Minibinder variants against a Burkholderiaceae NlpC/P60 family protein

The target was an NlpC/P60 family protein from Burkholderiaceae, possibly a single domain of it, and the binder was a helical minibinder of 66 residues. All structures and effects on binding were computed, not measured.

Target sequence: MNDRIVTRKQFVAEARTWMDTPFKMQGRLKGVGVDCAGLIIETARVLGLTEFDYTAYRRPKGDMMREFADDLMDPIRADEADAADVMLFRWGNHSTHIALLTGPRSVIHAHAPNRKVVEHDLSDDMLRFLERAYHIRGIV

Starting binder sequence: SFEELVERIKSLAEQVKNGEITFSEYDDVVEDALDDLFDAGAEDEYVTIEAMKIDFVVEYDRMLNQ

Backbone model:
């Protein structure tokens, strides 16, 4: 069966086309607005990995973001995570965020504090709040 | 007002650091504010409060783990 196999390089390259897209809660449109889940969902959809319905809760909080990630991706060890893998972070009890790795210690993400899609190195401070790492199914 | 909310959240963060309230009490207030701002579509205000919370959580974690 021919498959929807996407390389790590292809996935990261597509995600980078979203650079500077403004942060918008529940946004799904390149250049106009996207949120943390939206960046990963739309990158996967453009590359044909899956037909995603919008399943993120209105605000990504509590266990909802983790349940979303667990449904779509396979958990991996943090020390195995590399480009095109995903990291889930939690600040306090309810604030969660997901970011796409562009290397072992770098991410591209739509994060509210940055107000847009940015790519930067992961700090040790941010990594202290890592809850889980994932591999996106269909990426090689 | 939003300015009053910001000052309240800053004050609560100081109270956590001083041991006057728990982090969970701070987090409950901030999460209620974030829910209200999200429901109102107040994106700039939401982003401001979210950033304040993340900065404080990082700061407080450093204090506890030094």
């Amino acid at each position: 069966m021919n498959d929807r196999i996407v390389t790590r390089k292809q996935f990261v390259a597509e995600a980078r086309t979203w650079m500077d897209t403004p942060f918008k809660m529940q946004g799904r449109l390149k250049g106009v607005g996207v949120d943390c889940a939206g960046l990963i969902i739309e990158t996967a959809r453009v590359l044909g990995l899956t037909e995603f319905d919008y399943t993120a809760y209105r605000r990504p909080k509590g266990d909802m973001m983790r349940e979303f990630a667990d449904d779509l991706m396979d958990p991996i060890r943090a020390d195995e995570a590399d480009a095109a893998d995903v990291m889930l972070f939690r600040w306090g009890n309810h604030s969660t965020h997901i970011a796409l790795l562009t290397g072992p210690r770098s991410v591209i993400h739509a994060h509210a504090p940055n107000r847009k899609v940015v790519e930067h190195d992961l700090s040790d401070d941010m990594l202290r709040f890592l809850e889980r790492a994932y591999h996106i199914r269909g990426i090689v | 007002s939003f300015e009053e909310l910001v000052e309240r959240i800053k004050s609560l963060a100081e109270q956590v650091k001083n041991g006057e309230i728990t982090f969970s009490e701070y987090d409950d207030v901030v999460e209620d504010a974030l829910d209200d701002l999200f429901d109102a579509g107040a994106e700039d205000e939401y982003v401001t409060i979210e950033a304040m919370k993340i900065d404080f959580v990082v700061e407080y974690d450093r204090m506890l783990n030094q």

The site on the target consisted largely of loops: F23 to Q26, a basic stretch containing R58, R59 and K61, and W91 to S95. Target residues A112, P113 and R115 and a helix bearing D125, M126, R128 and F129 made up most of the rest. The binder met this surface with its second and third helices. Each mutant was compared with the parent sequence, meaning the best design at that point.

F38L+V57I+V58F was predicted to bind about as tightly as the starting sequence. In the binder's second helix, the smaller L38 kept target M25, R58 and R59 but no longer reached Q26. In the third, I57 lay against target W91 and F129 as valine had, while F58 exchanged target D125 for W91 and M126. Gains and losses may have cancelled, and the parent sequence stayed.

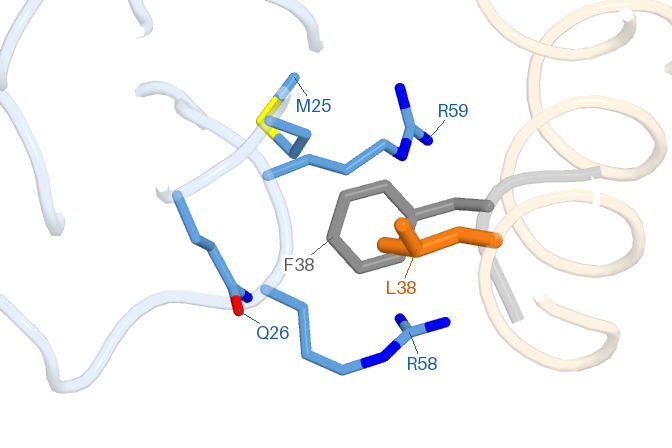
F38L beside target M25, Q26, R58 and R59, with the old side chain gray, the new one orange and the target's residues blue. Throughout, dashed lines are the polar contacts of just the one model drawn; a bond that most other predictions lack is treated as absent in the text.

S24T+V47D+A51Y was predicted to bind far more weakly, and the complex could not be modelled reliably. Binder S24 had only grazed target N93, whereas V47 had rested on target A112 and R115, and A51 on P113. A charge or a large ring in that close-fitting patch was a plausible cause, though neither was tested alone.

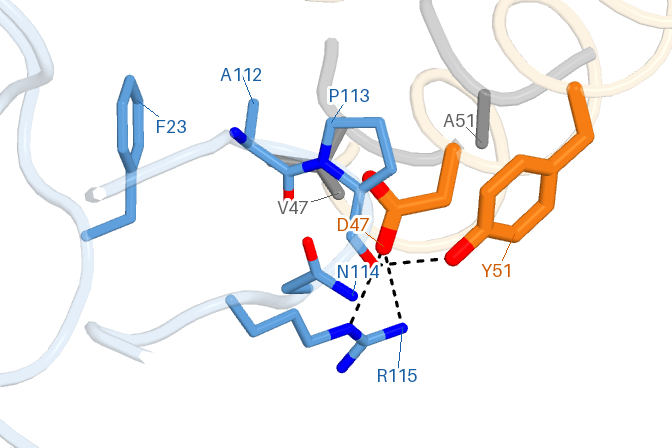
V47D and A51Y near target F23, A112, P113 and R115.

V58F alone left predicted binding essentially unchanged and was not kept. Valine had touched target D125 and F129, and the ring lay against W91, M126 and F129. Elsewhere, binder E43 lost its salt bridge to target K24 and binder D61 came near the like-charged target D125, which may have offset the added packing.

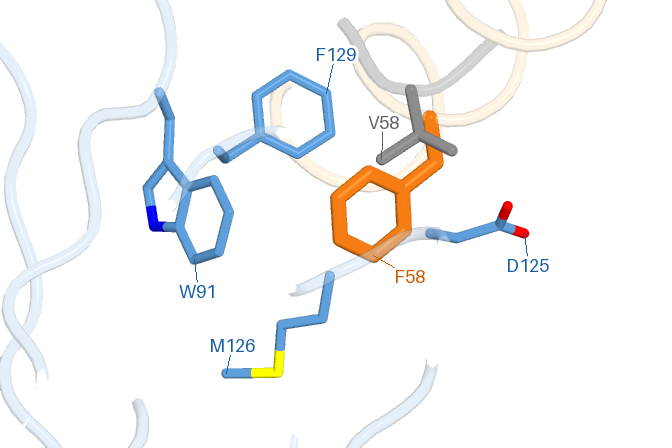
V58F among target W91, D125, M126 and F129.

L34D+D39R+E43K was predicted to bind more tightly and became the parent sequence. Binder L34 had packed against target R59 and binder D39 had paired with target R58, but neither new residue made a lasting contact. In the third helix, K43 gave up the salt bridge to target K24, stayed against M25 and hydrogen-bonded to Q26. New hydrogen bonds also joined binder D28 to target H94 and binder E50 to target S95. The gain may have reflected a resettling of the interface and could not be assigned to one replacement.

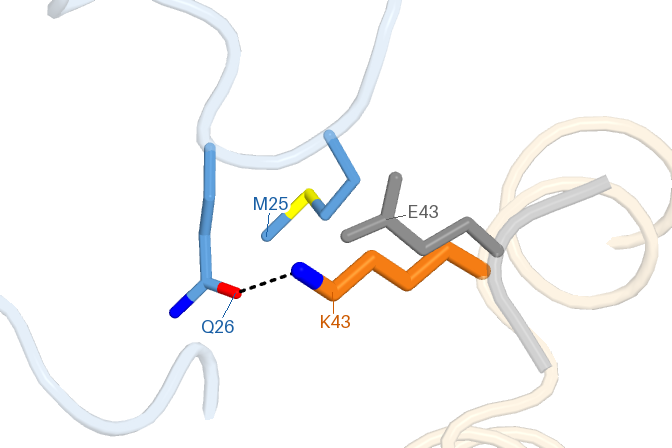
E43K beside target M25 and Q26, with the old binder laid onto the new pose.

The single replacement D27H gave a mutant predicted to bind far more weakly. The aspartate, in the second helix, had hydrogen-bonded to the backbone of target N93 and leaned on H94, whereas histidine only skimmed that loop. Binder F23, D28 and K53 also lost contacts there, suggesting that the short carboxylate held the loop in register for other residues.

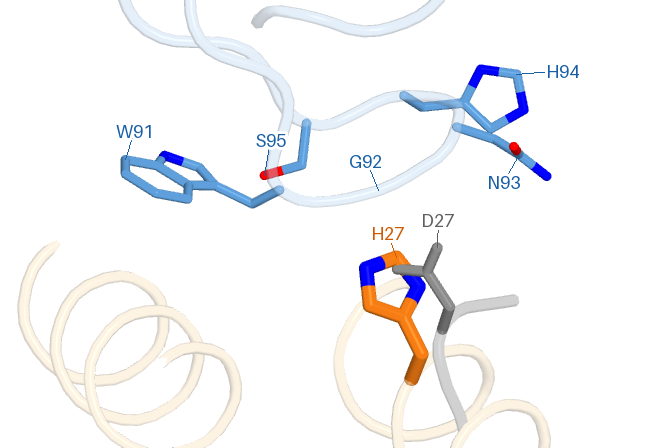
D27H at the target loop from W91 to S95.

R39D+E50Y+D55N was predicted to bind more weakly. Binder D39 regained its salt bridge to target R58, and position 55 remained marginal. Binder Y50 replaced a hydrogen bond to target S95 with one to the T96 backbone and packed against W91, S95 and A112, while binder V47 lost target A112. These mostly favorable-looking contacts did not explain the decline.

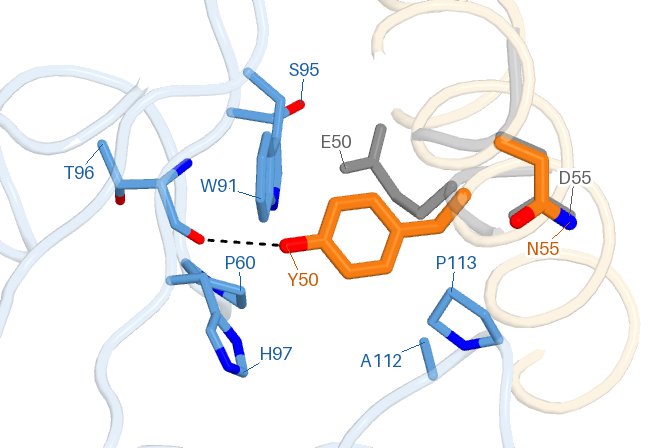
E50Y and D55N near target W91, S95, T96, A112 and P113.

With E31S+D44W+N65D, the binder was predicted to bind far more weakly. Binder S31 still touched target H94, and position 65 stayed at the fringe near target R128. Binder D44 had formed a salt bridge with target K24, but tryptophan only brushed R115, and the adjacent binder K43 lost target M25 and Q26. The bulky ring may have unsettled this end of the third helix, although the other replacements could have contributed.

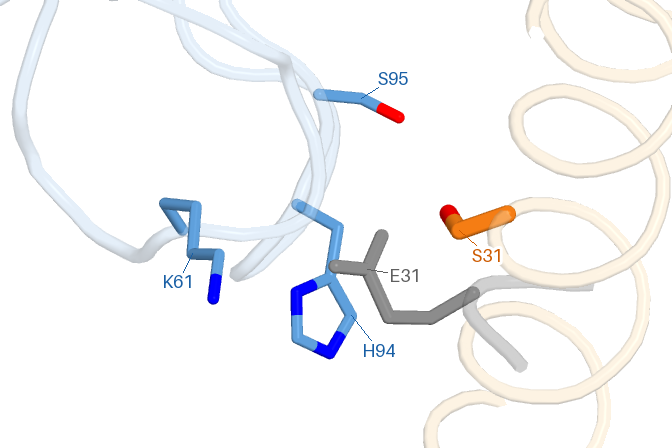
E31S beside target K61, H94 and S95.

D44L on its own was also predicted to bind far more weakly. It removed the carboxylate that had paired with target K24, and no dependable binding geometry emerged. The likely reading was that a hydrophobic side chain suited the space near the charged target K24 and R115 poorly.

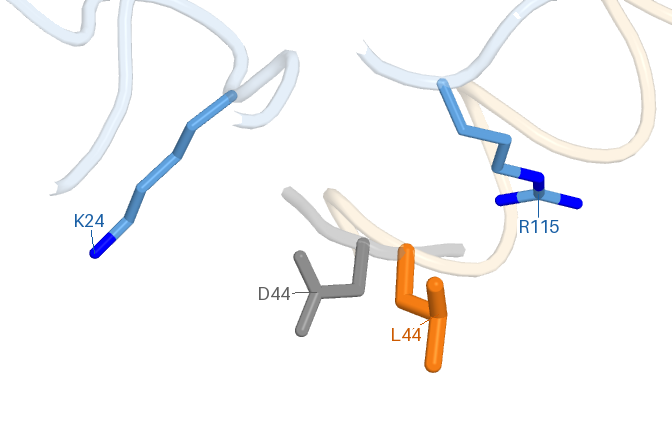
D44L near target K24 and R115.

F23L+E31D+D44N made little difference to predicted binding and was set aside. Binder L23 lost the contact with target G92, and binder N44 scarcely reached target K24. Binder D31 kept target H94 and added salt bridges to R59 and K61. The salt bridge at binder position 44 was thus dispensable here, perhaps because asparagine remained small and polar, or because the new ion pairs compensated.

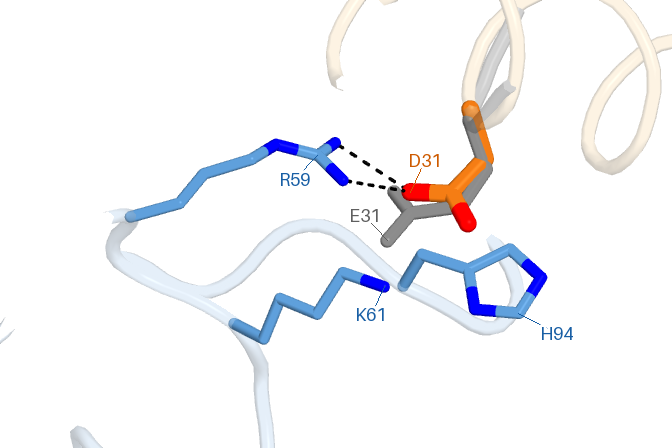
E31D beside target R59, K61 and H94.

The mutant D35Y+R39L+T48V was predicted to bind more weakly. Tyrosine removed the salt bridge from binder D35 to target K61, and valine lacked the hydroxyl with which binder T48 had bonded to target R115. Binder position 39 had no persistent partner before or after. Losing those polar interactions, along with the bond from binder K43 to target Q26, probably accounted for the result.

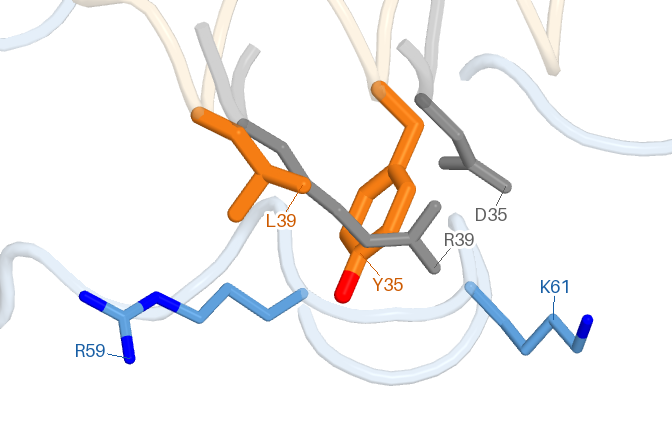
D35Y and R39L near target R59 and K61.

D28E was predicted to bind on a par with the parent sequence, which was retained. The longer acid kept the hydrogen bond to target H94 and added some packing against it, so the extra methylene appeared to be tolerated without benefit.

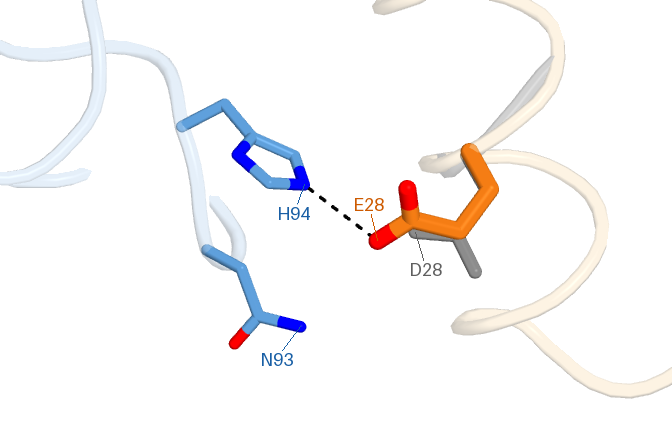
D28E beside target N93 and H94.

V58F, made in the parent sequence containing L34D+D39R+E43K, was predicted to bind more tightly and was carried forward. Here valine had hardly reached target W91 and F129, and phenylalanine packed against both as well as D125 and M126, though binder R62 lost its salt bridge to target D125. The same replacement had been neutral in the starting sequence, where valine already made good contact, so the ring may have had more of a gap to fill this time.

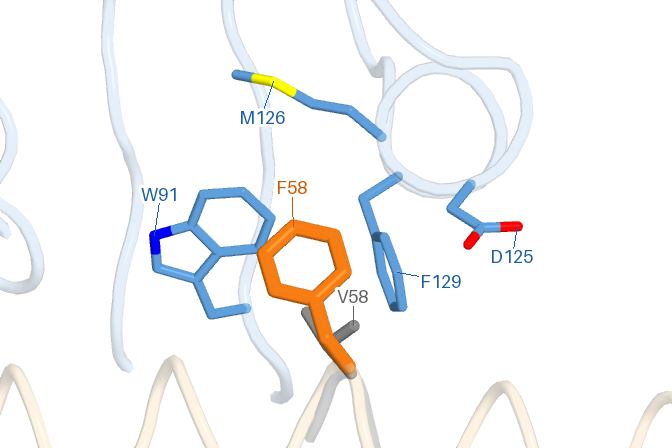
V58F with target W91, D125, M126 and F129.

D27N+D44S+N65S was predicted to bind far more weakly. Although similar to aspartate in shape, binder N27 lost the hydrogen bond to the target N93 backbone. Binder D28 let go of target H94, and binder E31 turned from target R59 and K61, its salt-bridge partners in this parent sequence, to bond with H94 and S95. Binder S44 lost target K24, and S65 remained peripheral. The pattern recalled D27H, but the replacements were not separated.

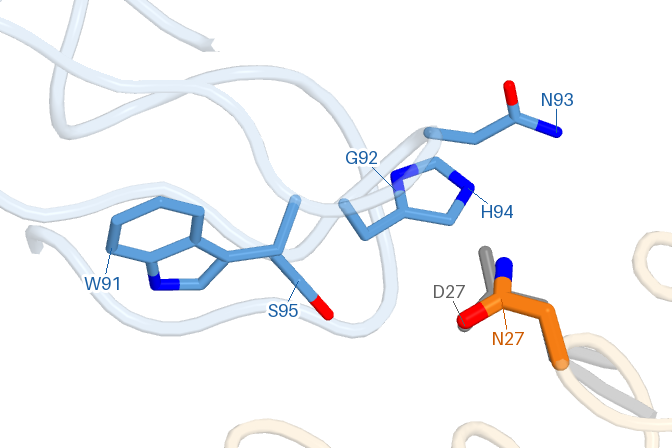
D27N at target W91, G92, N93, H94 and S95.

With E31Q+V57L+F58I, predicted binding held roughly steady, and the parent sequence stood. Binder Q31 kept target H94 without the salt bridges to R59 and K61, and binder L57 packed as valine had. Binder I58 made only glancing contact, but binder R62 paired with target D125 again and binder D61 moved clear of that like charge. Better electrostatics there may have balanced the losses.

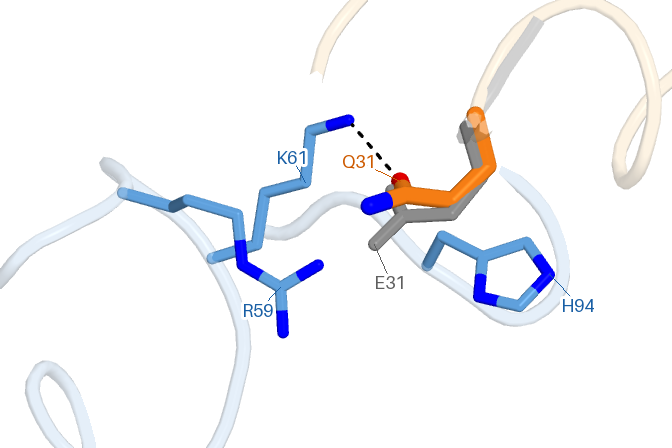
E31Q beside target R59, K61 and H94.

D34L, a return to the starting residue, was predicted to bind more weakly. In this parent sequence binder D34 had come to form a salt bridge with target R59, whereas leucine merely grazed S95. Binder E31 also lost its pairing with target K61. In this background an acid seemed the better match for the basic loop.

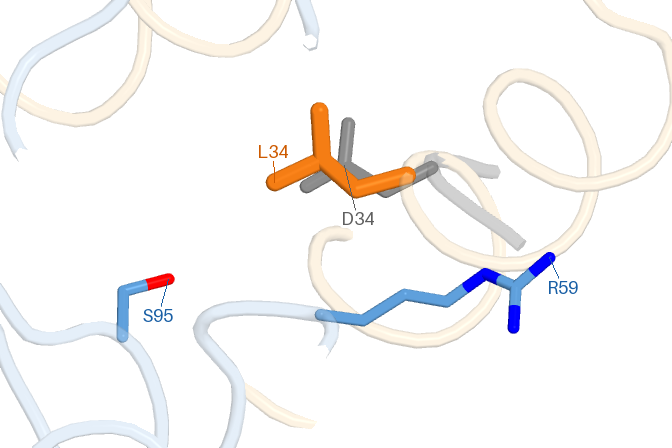
D34L near target R59 and S95.

K43M+D44Q+T48Q was predicted to bind more weakly. Binder M43 lost lysine's hydrogen bond to target Q26 and most of its packing on M25. Binder Q44 made no contact in place of the salt bridge to target K24, and binder Q48 only brushed target R115, to which threonine had hydrogen-bonded. Together these losses probably loosened the start of the third helix.

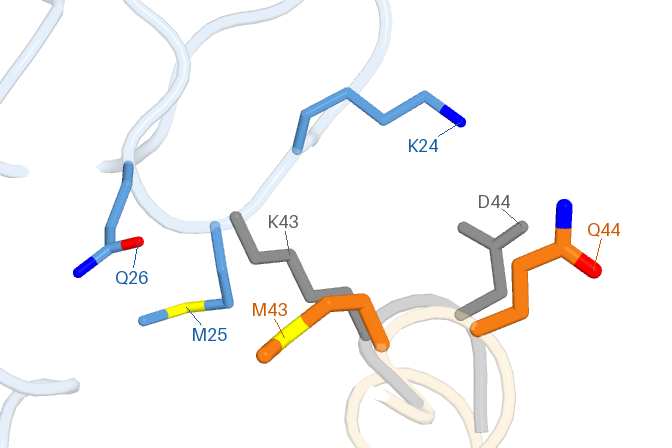
K43M and D44Q near target K24, M25 and Q26.

D27I+A51L+K53F yielded a binder predicted to bind far more weakly. The binder I27 side chain could not hydrogen-bond to the target N93 backbone. Binder F53 lay against target W91 and S95 but lacked lysine's hydrogen bonds to them, while binder L51 kept alanine's contacts with target A112 and P113. Stripping polar anchors from the target's W91 to S95 loop was the most plausible cause.

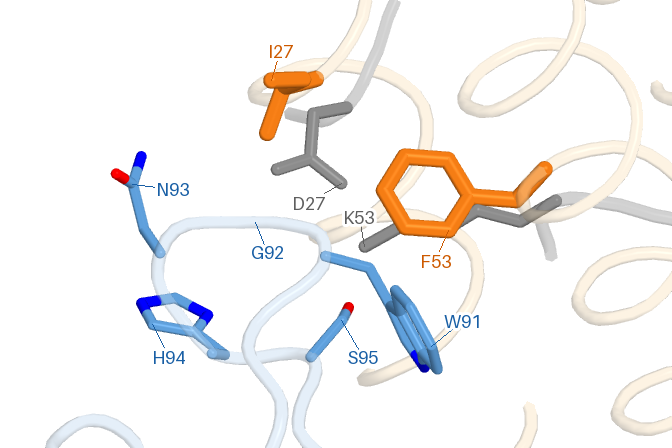
K53F and D27I at target W91, G92, N93, H94 and S95.

D34L+K43N+E50Y was predicted to bind more tightly and was kept. Binder L34 gave up the salt bridge to target R59 but still packed against it. Binder N43 traded the bond to target Q26 for hydrogen bonds to the backbone of target F23 and M25, a role suited to an amide that can both donate and accept. Binder Y50 lost glutamate's bond to target S95, but hydrogen-bonded to W91 and lay against W91, A112 and P113. D34L alone and E50Y in other company had been unfavorable, so the gain may have come from K43N or from the combination, and no mutant distinguished the two.

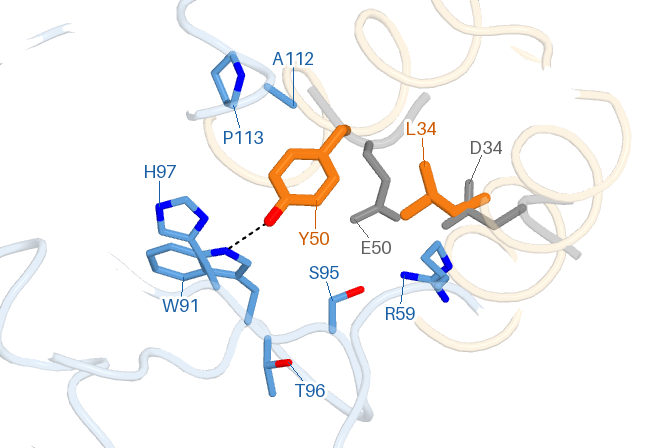
E50Y and D34L near target R59, W91, S95, A112 and P113.

This last mutant was the best design of the series and was predicted to bind far more tightly than the starting sequence, with a confidently modelled interface. It differed from the start by D39R+E43N+E50Y+V58F, position 34 having returned to leucine.

Final binder sequence: SFEELVERIKSLAEQVKNGEITFSEYDDVVEDALDDLFRAGANDEYVTIYAMKIDFVFEYDRMLNQ

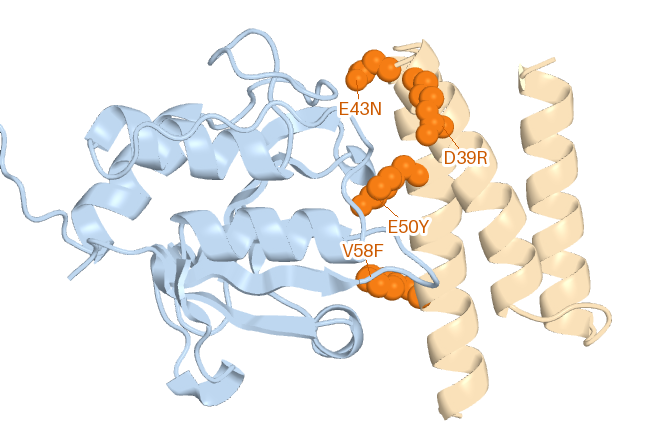
The whole final complex, with the target pale blue, the binder pale orange and the side chains that differ from the start as orange spheres.

Overall, the predictions favored a binder that held the target's W91 to S95 loop with polar side chains. The clearest case was aspartate at binder position 27, since every mutant lacking it was predicted to bind far more weakly. It was accompanied by lysine at 53 and either acid at 28. Against the target's basic loop, the best design placed acids at binder positions 31 and 35 and packed with L34 and F38, although glutamine was tolerated at 31 and the choice at 34 seemed to depend on the background.

Along the binder's third helix, the predictions favored hydrogen-bonding side chains at 43 and 48, compact nonpolar ones at 47, 51, 54 and 57, and, in the right background, aromatic rings at 50 and 58 against target W91 and its neighbors. They argued against replacing binder D27 or putting a large hydrophobic residue at 44. Less certainly, because these replacements came in groups, they also argued against a charge at 47, a bulky side chain at 51, and removing the polar contacts made by binder positions 35, 48 and 53.